# Nanobody variants against the Death on curing protein

The target was the bacterial Death on curing protein: MKHLSKEQMMYLHSMAVKKTGGLDGIRDEGLLDSALNSPFQSFAGEELYPSIQAKAARLGFSIIKNHPFLDGNKRIGMLAMMVFLEINGIQLECSDEDIVDIGLGIASGKYEDDYIIDWIISCSNNS

The starting nanobody, numbered sequentially along its chain, was: EVQLVESGGGLVQPGGSLRLSCAASGFTGSFLFMSWVRQAPGKGLEWVATILSHGSLTDYVDSVKGRFTISRDNAKKSLYLQMNSLRAEDTAVYYCAKGIFFGDVYYFDYRGQGTLVTVSS

Here is the predicted structure of the unmutated complex.
């Protein structure tokens, strides 16, 4: 399984905010570390997020909720989710409107892990 | 199956311009990242530029910054590379690829057959 390093995440964040003129930089490095590690947490020797889809959902969710960057946390959360899926061989087929809706729903508390996982599954493996 | 077909290469003088195109087919979505990579004669692959599917987020190898512009048309499933102020060292076979380059590591699954660009006086 391919992982996103902190350096790769910071690179993606810089790309995401550069276009829109948002502030580059980390607000809380500990919260960024927490978000990057949360997909790989275990309990009693079993992974809490065993699938690629569950890990991707947790990654995006944790970045948005933890708010580790000065700016662009919704955008980088969704971008990180999609990059993690892509580098692990899962291609999403969804609209830009869906991506915006998921990100806003995470930030507002409307969507949590299970909803995001179901959305990823519905947008992948299309025939 | 996914197919990537490059076109627009040719012979050009130093200082000249070319526009490369890549047509993608055989899939139902859009790739998150599309890239141009090149291979000069007797050399390994070099990443040139990357663009994201959901915007104009782009990055370039330093040697082409300010001279090359990557773009895409998601509706046409097409990728482009506008190459200006070409130099002899830009001579290479140019490939479009599904993937991204993270400095010393890159991820790509598919690559076309390439299109030859020769910059020669």

Every structure here was computed, and every effect on binding was judged from how a structure prediction model rated the interface, with nothing measured.

## Aromatic side chains across the loops

Let's begin with F to Y at position 102, in the binder's CDR3. This variant ranked far worse than the reference, meaning the best design so far, which at this point was the start. F102 had rested against Q8, Y11 and L12 on a target helix, but with tyrosine the model could not place the binder reliably. The only difference was a hydroxyl group, so one reading is that this largely nonpolar spot offered it no good hydrogen-bonding partner. F102 stayed.

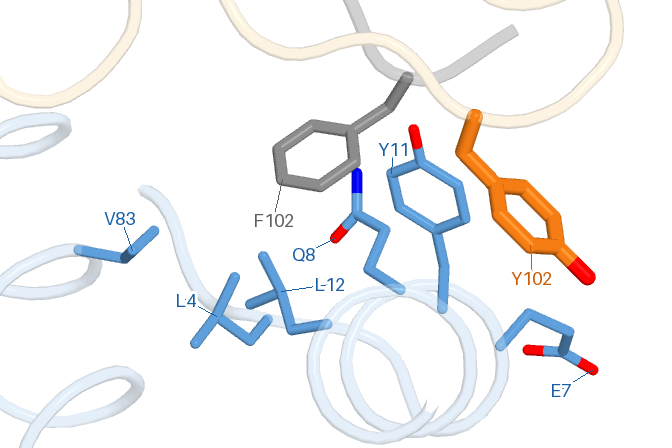
F to Y at position 102, with the old side chain in gray, the new one in orange, and target residues including L4, Q8, Y11 and L12 in blue. In every panel, a dashed line is a polar contact in that particular model; some don't hold up in repeat predictions, and the text doesn't count them.

The next variant paired F to L at position 31, in CDR1, with H to S at position 54, in CDR2. Predicted affinity fell, and neither mutation was kept. In the reference, binder F31 lay against target Q91, and binder H54 made a hydrogen bond to target D96. The smaller replacements may have failed to reach those partners, but there was no dependable pose to check, and we cannot divide the blame between them.

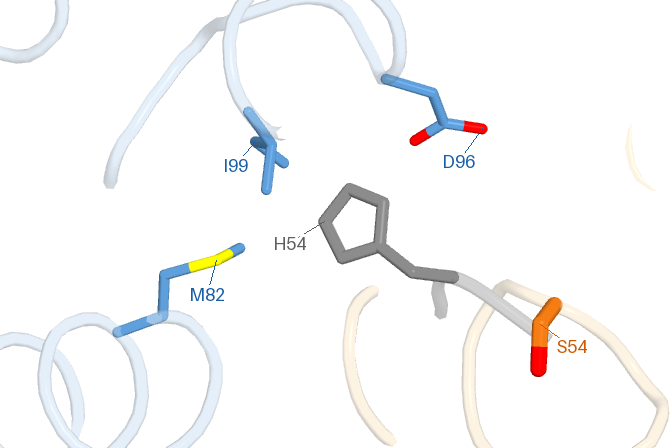
H to S at position 54, shown with target M82, D96 and I99.

Then came S to Q at position 56, in CDR2, together with Y to W at position 107, in CDR3. The ranking was essentially unchanged, so the reference stood. Position 56 only grazed target K19 with either side chain. Binder W107 kept the tyrosine's contacts with target K2 and I87 and also reached Q8, yet the pair showed no net benefit from that extra contact.

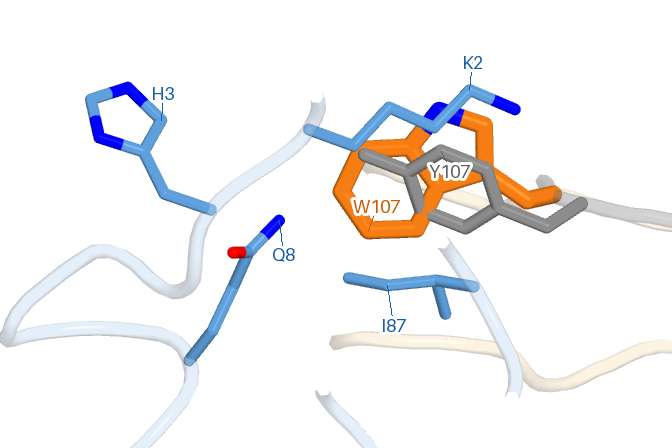
Y to W at position 107, beside target K2, H3, Q8 and I87.

## Around target M82 and E93

Now take L to E at position 32, in CDR1. It was predicted to destabilize the complex and was dropped. Binder L32 had nestled against M82, V83 and E86 on a target helix, whereas the glutamate variant gave no trustworthy pose. Think about those neighbours: M82 and V83 are hydrophobic, and E86 is negative. A carboxylate there would probably pay for shedding its water and then meet a like charge.

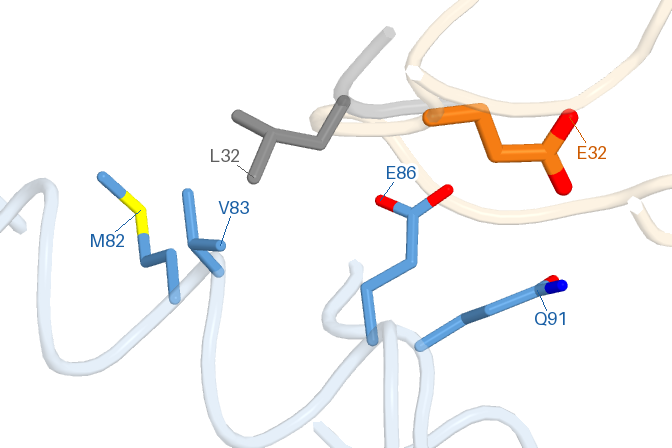
L to E at position 32, among target M82, V83, E86 and Q91.

What about H to F at position 54? That variant ranked better and became the reference. The binder gave up the histidine's hydrogen bond to target D96, and the phenyl ring settled against target L79, M82 and I99. Covering this hydrophobic patch was plausibly worth more than a polar bond for which water could compete.

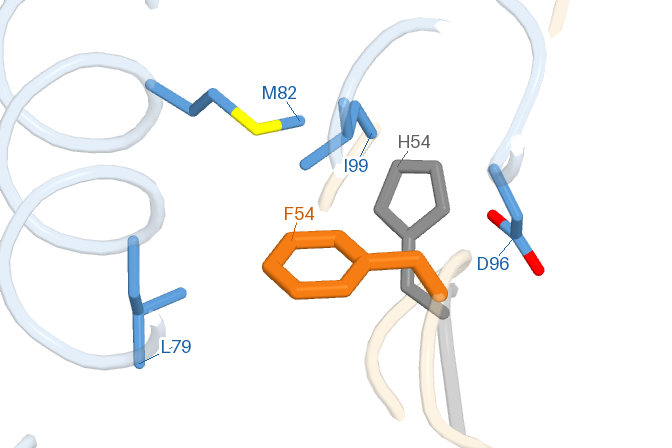
H to F at position 54, with target L79, M82, D96 and I99.

With F54 in place, T to R at position 28, in CDR1, left predicted affinity about where it was. The threonine had brushed target E93, and the arginine brushed E93 and N125, while binder F31 lost its contact with target Q91. You might expect a salt bridge from an arginine near a glutamate, but none appeared. The mutation was not carried forward.

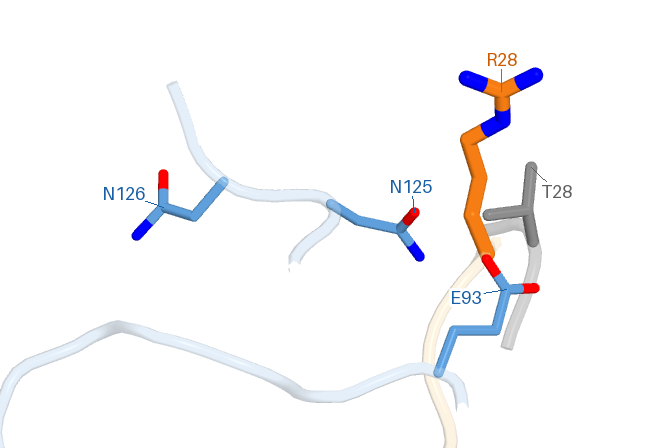
T to R at position 28, near target E93, N125 and N126.

## Along the target helix from Y11 to K19

In CDR3, I to R at position 100 made predicted affinity fall sharply, and it was discarded. Binder I100 had only light contact with target Y11 and L12, and the arginine variant could not be positioned with any certainty, so the contacts do not explain a loss this large. Perhaps the isoleucine supported the loop's shape, or sat where a bulky, charged group had no room.

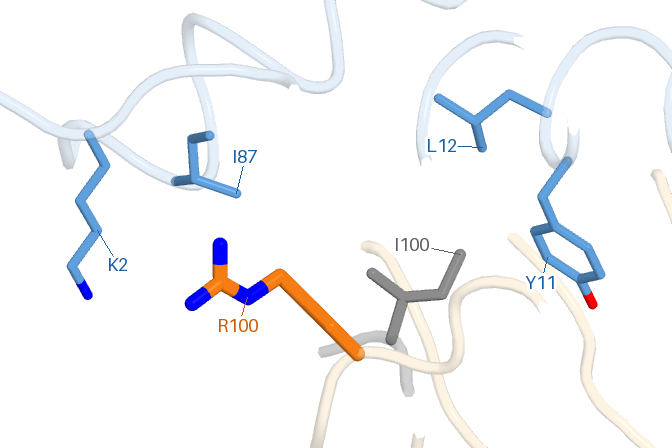
I to R at position 100, shown with target K2, Y11, L12 and I87.

Over in CDR2, L to H at position 52 ranked far worse than the reference and was also set aside. The leucine had leaned on target M15 and L79, and with histidine no convincing arrangement emerged. Both target side chains are nonpolar, which suggests that a polar ring was a poor substitute for an aliphatic group here.

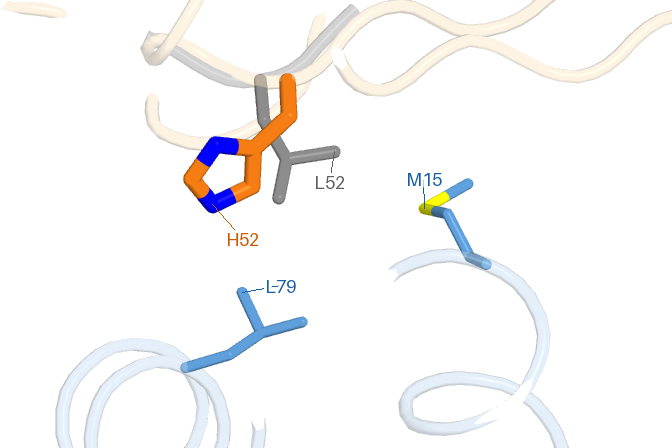
L to H at position 52, beside target M15 and L79.

Further along that loop, L to F at position 57 was predicted to destabilize the complex, so L57 remained. Either side chain contacted target M15, A16 and K19, and the differences lay elsewhere. Binder F54 lost its contact with target L79, and binder K65 came close to target K18, another positive charge. The larger ring may have nudged the binder into a less comfortable position.

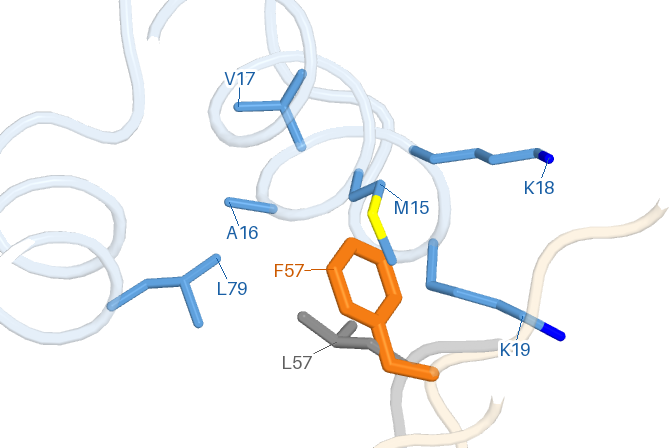
L to F at position 57, with target residues including M15, A16, K18, K19 and L79.

## The target helix from R75 to E86

Back in CDR1, F to W at position 31 was combined with L to D at position 32. The variant ranked worse and was not kept. Binder W31 met target M82 and I99, where F31 had met Q91. Binder D32 gave up the leucine's packing against target M82, V83 and E86, leaving just a glancing contact with E86, and binder F54 came away from target L79. That fits the earlier result for an acid at position 32, although the tryptophan may also have crowded F54.

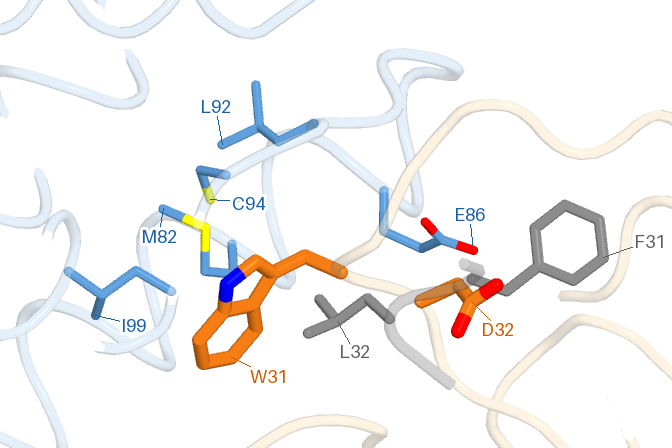
F to W at position 31 and L to D at position 32, with the old binder laid onto the new pose, near target M82, E86, L92, C94 and I99.

Next, G to L at position 55, in CDR2, came with Y to D at position 106, in CDR3. Predicted affinity hardly moved, and the reference was retained. Binder L55 reached target T20 and R75, where glycine had made no lasting contact, and position 106 had no regular partner in either form. Meanwhile, binder L32 lost touch with target V83, so a gain and a loss may have cancelled.

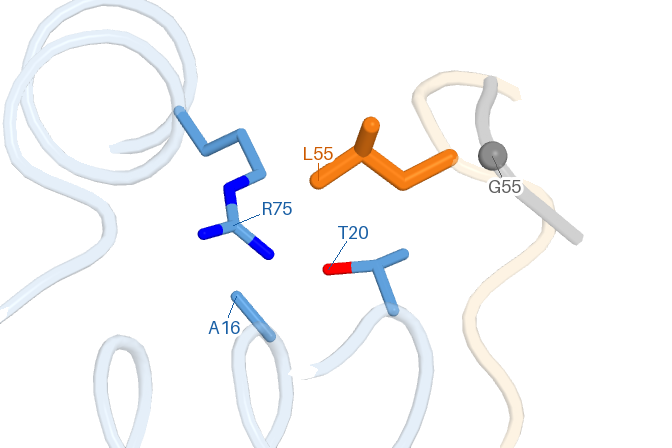
G to L at position 55, beside target A16, T20 and R75.

Consider L to W at position 32 with I to Y at position 100. Together they were predicted to destabilize the complex, and both were dropped. Binder W32 kept target M82, traded V83 and E86 for C94 and I99, and hydrogen bonded to the backbone of target L92. Binder Y100 made no consistent target contact. Elsewhere, binder F31 parted from target Q91, binder L57 parted from target M15, and binder D109 approached the similarly charged target E86. The added bulk seems to have disturbed the wider fit, though we cannot say which mutation did it.

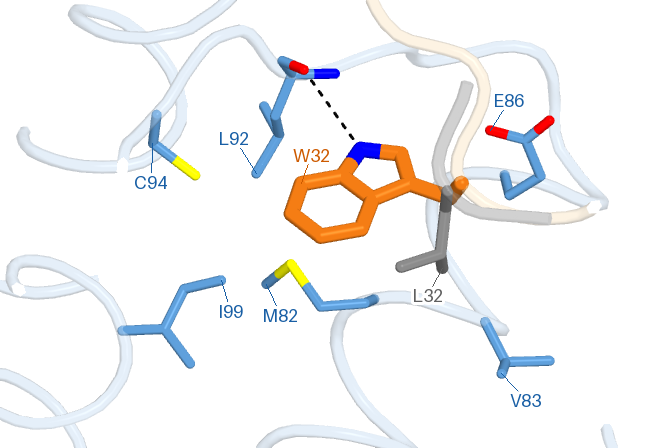
L to W at position 32, among target M82, V83, E86, L92, C94 and I99.

## CDR3 and the edge of CDR1

With F to H at position 102, predicted affinity fell, and the phenylalanine stayed. Binder H102 held on to target Y11 but let go of Q8 and L12. Binder L32 gained a hydrogen bond from its backbone to target E86, and binder F33 reached target L12, evidently without making up the difference. Put this beside the tyrosine result, and the likely preference was for a ring without polar groups.

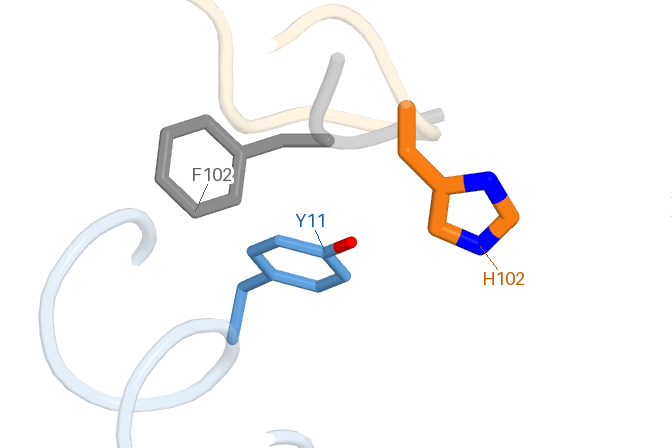
F to H at position 102, with the old binder laid onto the new pose, next to target Y11.

In CDR1, T to H at position 28 ranked about level with the reference and was not adopted. The histidine skimmed target Q91, E93 and N125, where threonine had skimmed only E93. As with arginine, no firm interaction formed, which suggests that this side chain had little influence.

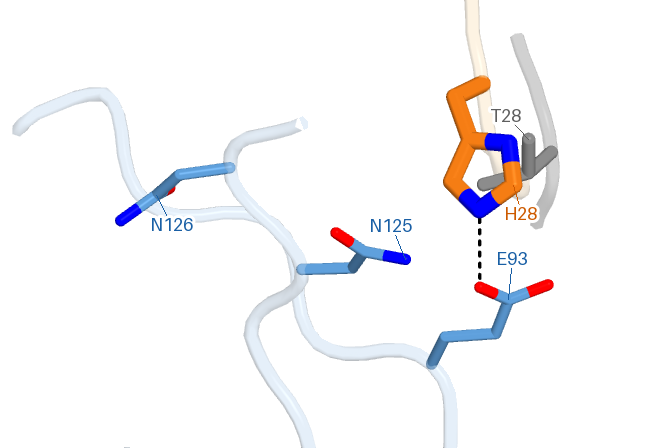
T to H at position 28, shown with target E93, N125 and N126.

Within CDR3, F to W at position 101 and Y to W at position 107 together made no appreciable difference to predicted affinity. Position 101 remained in marginal contact with target Y11, while binder W107 kept target I87 and added Q8. Once again, a variant with a larger ring at position 107 touched more of the target without ranking better, and the reference held.

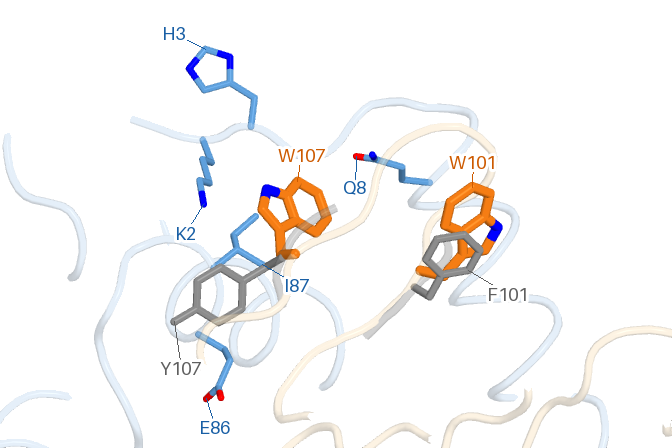
Y to W at position 107 and F to W at position 101, with target K2, H3, Q8, E86 and I87.

## Opposite target M15 and E93

Now look at L to I at position 52. It was predicted to stabilize the complex, and it joined F54 in a new reference. The isoleucine kept target M15 but no longer packed against L79. Elsewhere, binder F33 shifted from target V83 to I87, and binder F102 gained target L4. The mutated residue's own contacts do not explain the improvement. Moving the branch closer to the backbone, while staying nonpolar, may have let the other loops sit more snugly.

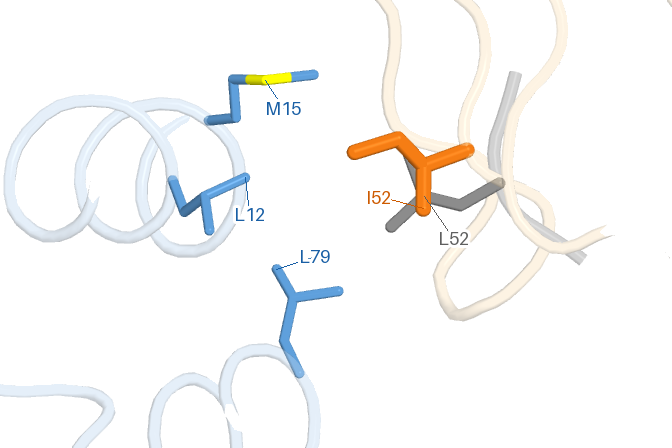
L to I at position 52, beside target L12, M15 and L79.

On that background came S to N at position 30 and F to P at position 31. Predicted affinity rose, and both mutations entered the reference. Binder S30 had been in faint contact with target Q91 and L92, whereas N30 formed a hydrogen bond through its backbone to target E93. Position 31 stayed peripheral, grazing target E86 before and both E86 and Q91 afterwards. Proline restricts the backbone and might have held CDR1 in a shape suited to the new bond, but neither mutation was tested alone.

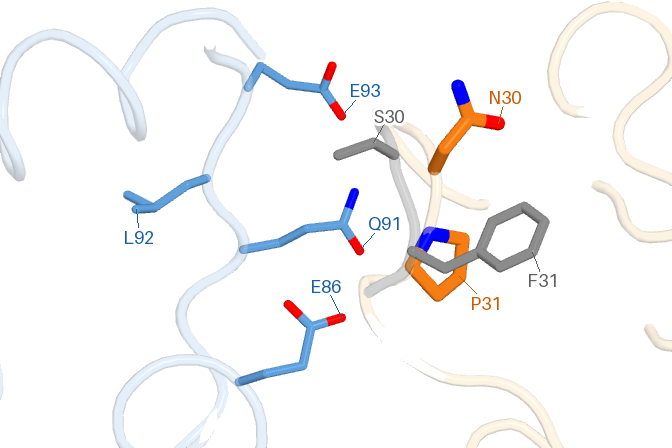
S to N at position 30 and F to P at position 31, near target E86, Q91, L92 and E93.

Another variant joined D to F at position 59, in CDR2, with Y to I at position 107. It ranked far worse, leaving the reference as it was. Binder D59 had hydrogen bonded to target Y11 and lain against Y11 and M15, while F59 contacted L12 and M15 without that bond. Binder I107 kept target I87 but lost K2. Binder F33 and V105 picked up target V83 and Q8, respectively, but binder L32 lost its packing against target V83 and E86, along with its backbone bond to E86. The missing hydrogen bonds are a plausible cause, though either mutation could have been responsible.

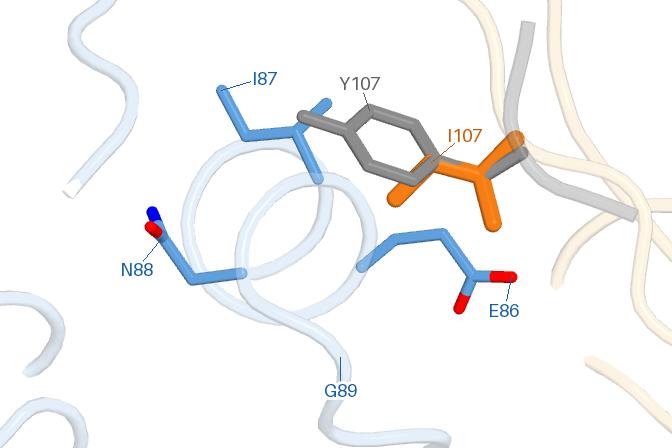
Y to I at position 107, with the old binder laid onto the new pose, beside target E86, I87, N88 and G89.

## The interface as a whole

The best design overall carried S to N at position 30, F to P at position 31, L to I at position 52 and H to F at position 54. It ranked far better than the start, and its interface was predicted with confidence.

Its sequence was: EVQLVESGGGLVQPGGSLRLSCAASGFTGNPLFMSWVRQAPGKGLEWVATIISFGSLTDYVDSVKGRFTISRDNAKKSLYLQMNSLRAEDTAVYYCAKGIFFGDVYYFDYRGQGTLVTVSS

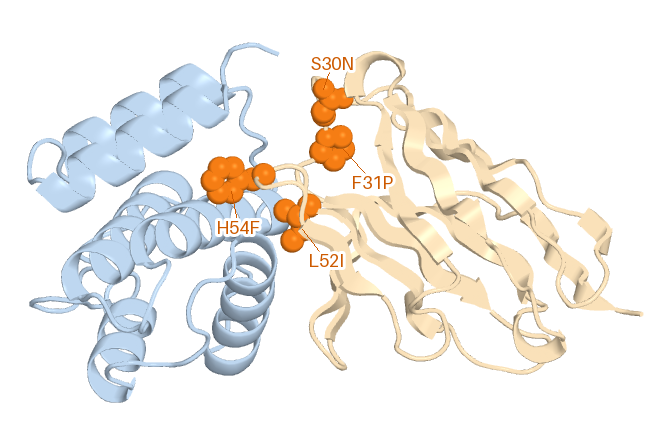
The whole final complex, with the target in pale blue, the binder in pale orange, and the side chains that differ from the start as orange spheres.

So what did this target want from a binder? The predictions favored well-fitted nonpolar side chains against its helices. That meant binder F54 on target L79, M82 and I99, and binder F102 on target L4, Q8, Y11 and L12. Aliphatic residues suited the other hydrophobic sites, with binder L32 on target M82, V83 and E86, binder I52 on target M15, and binder L57 on target M15, A16 and K19. Binder F33 and Y107 both covered target I87.

Polar contacts completed the modelled interface. Binder K98 formed a salt bridge with target E86, and binder D59 hydrogen bonded to target Y11. The backbones of binder N30, L32 and S56 bonded to target E93, E86 and K19, respectively, with N30 and P31 favored as a pair. Variants involving positions 28, 55, 56, 101 and 106 made little difference.

The predictions argued against polar rings at positions 52 and 102, an acid at 32, arginine at 100 and phenylalanine at 57. On evidence from paired mutations only, they also discouraged large aromatics at 32 and 100, and replacing D59 and Y107 with nonpolar residues. Above all, they favored covering the target's hydrophobic patches while keeping the surrounding loops seated.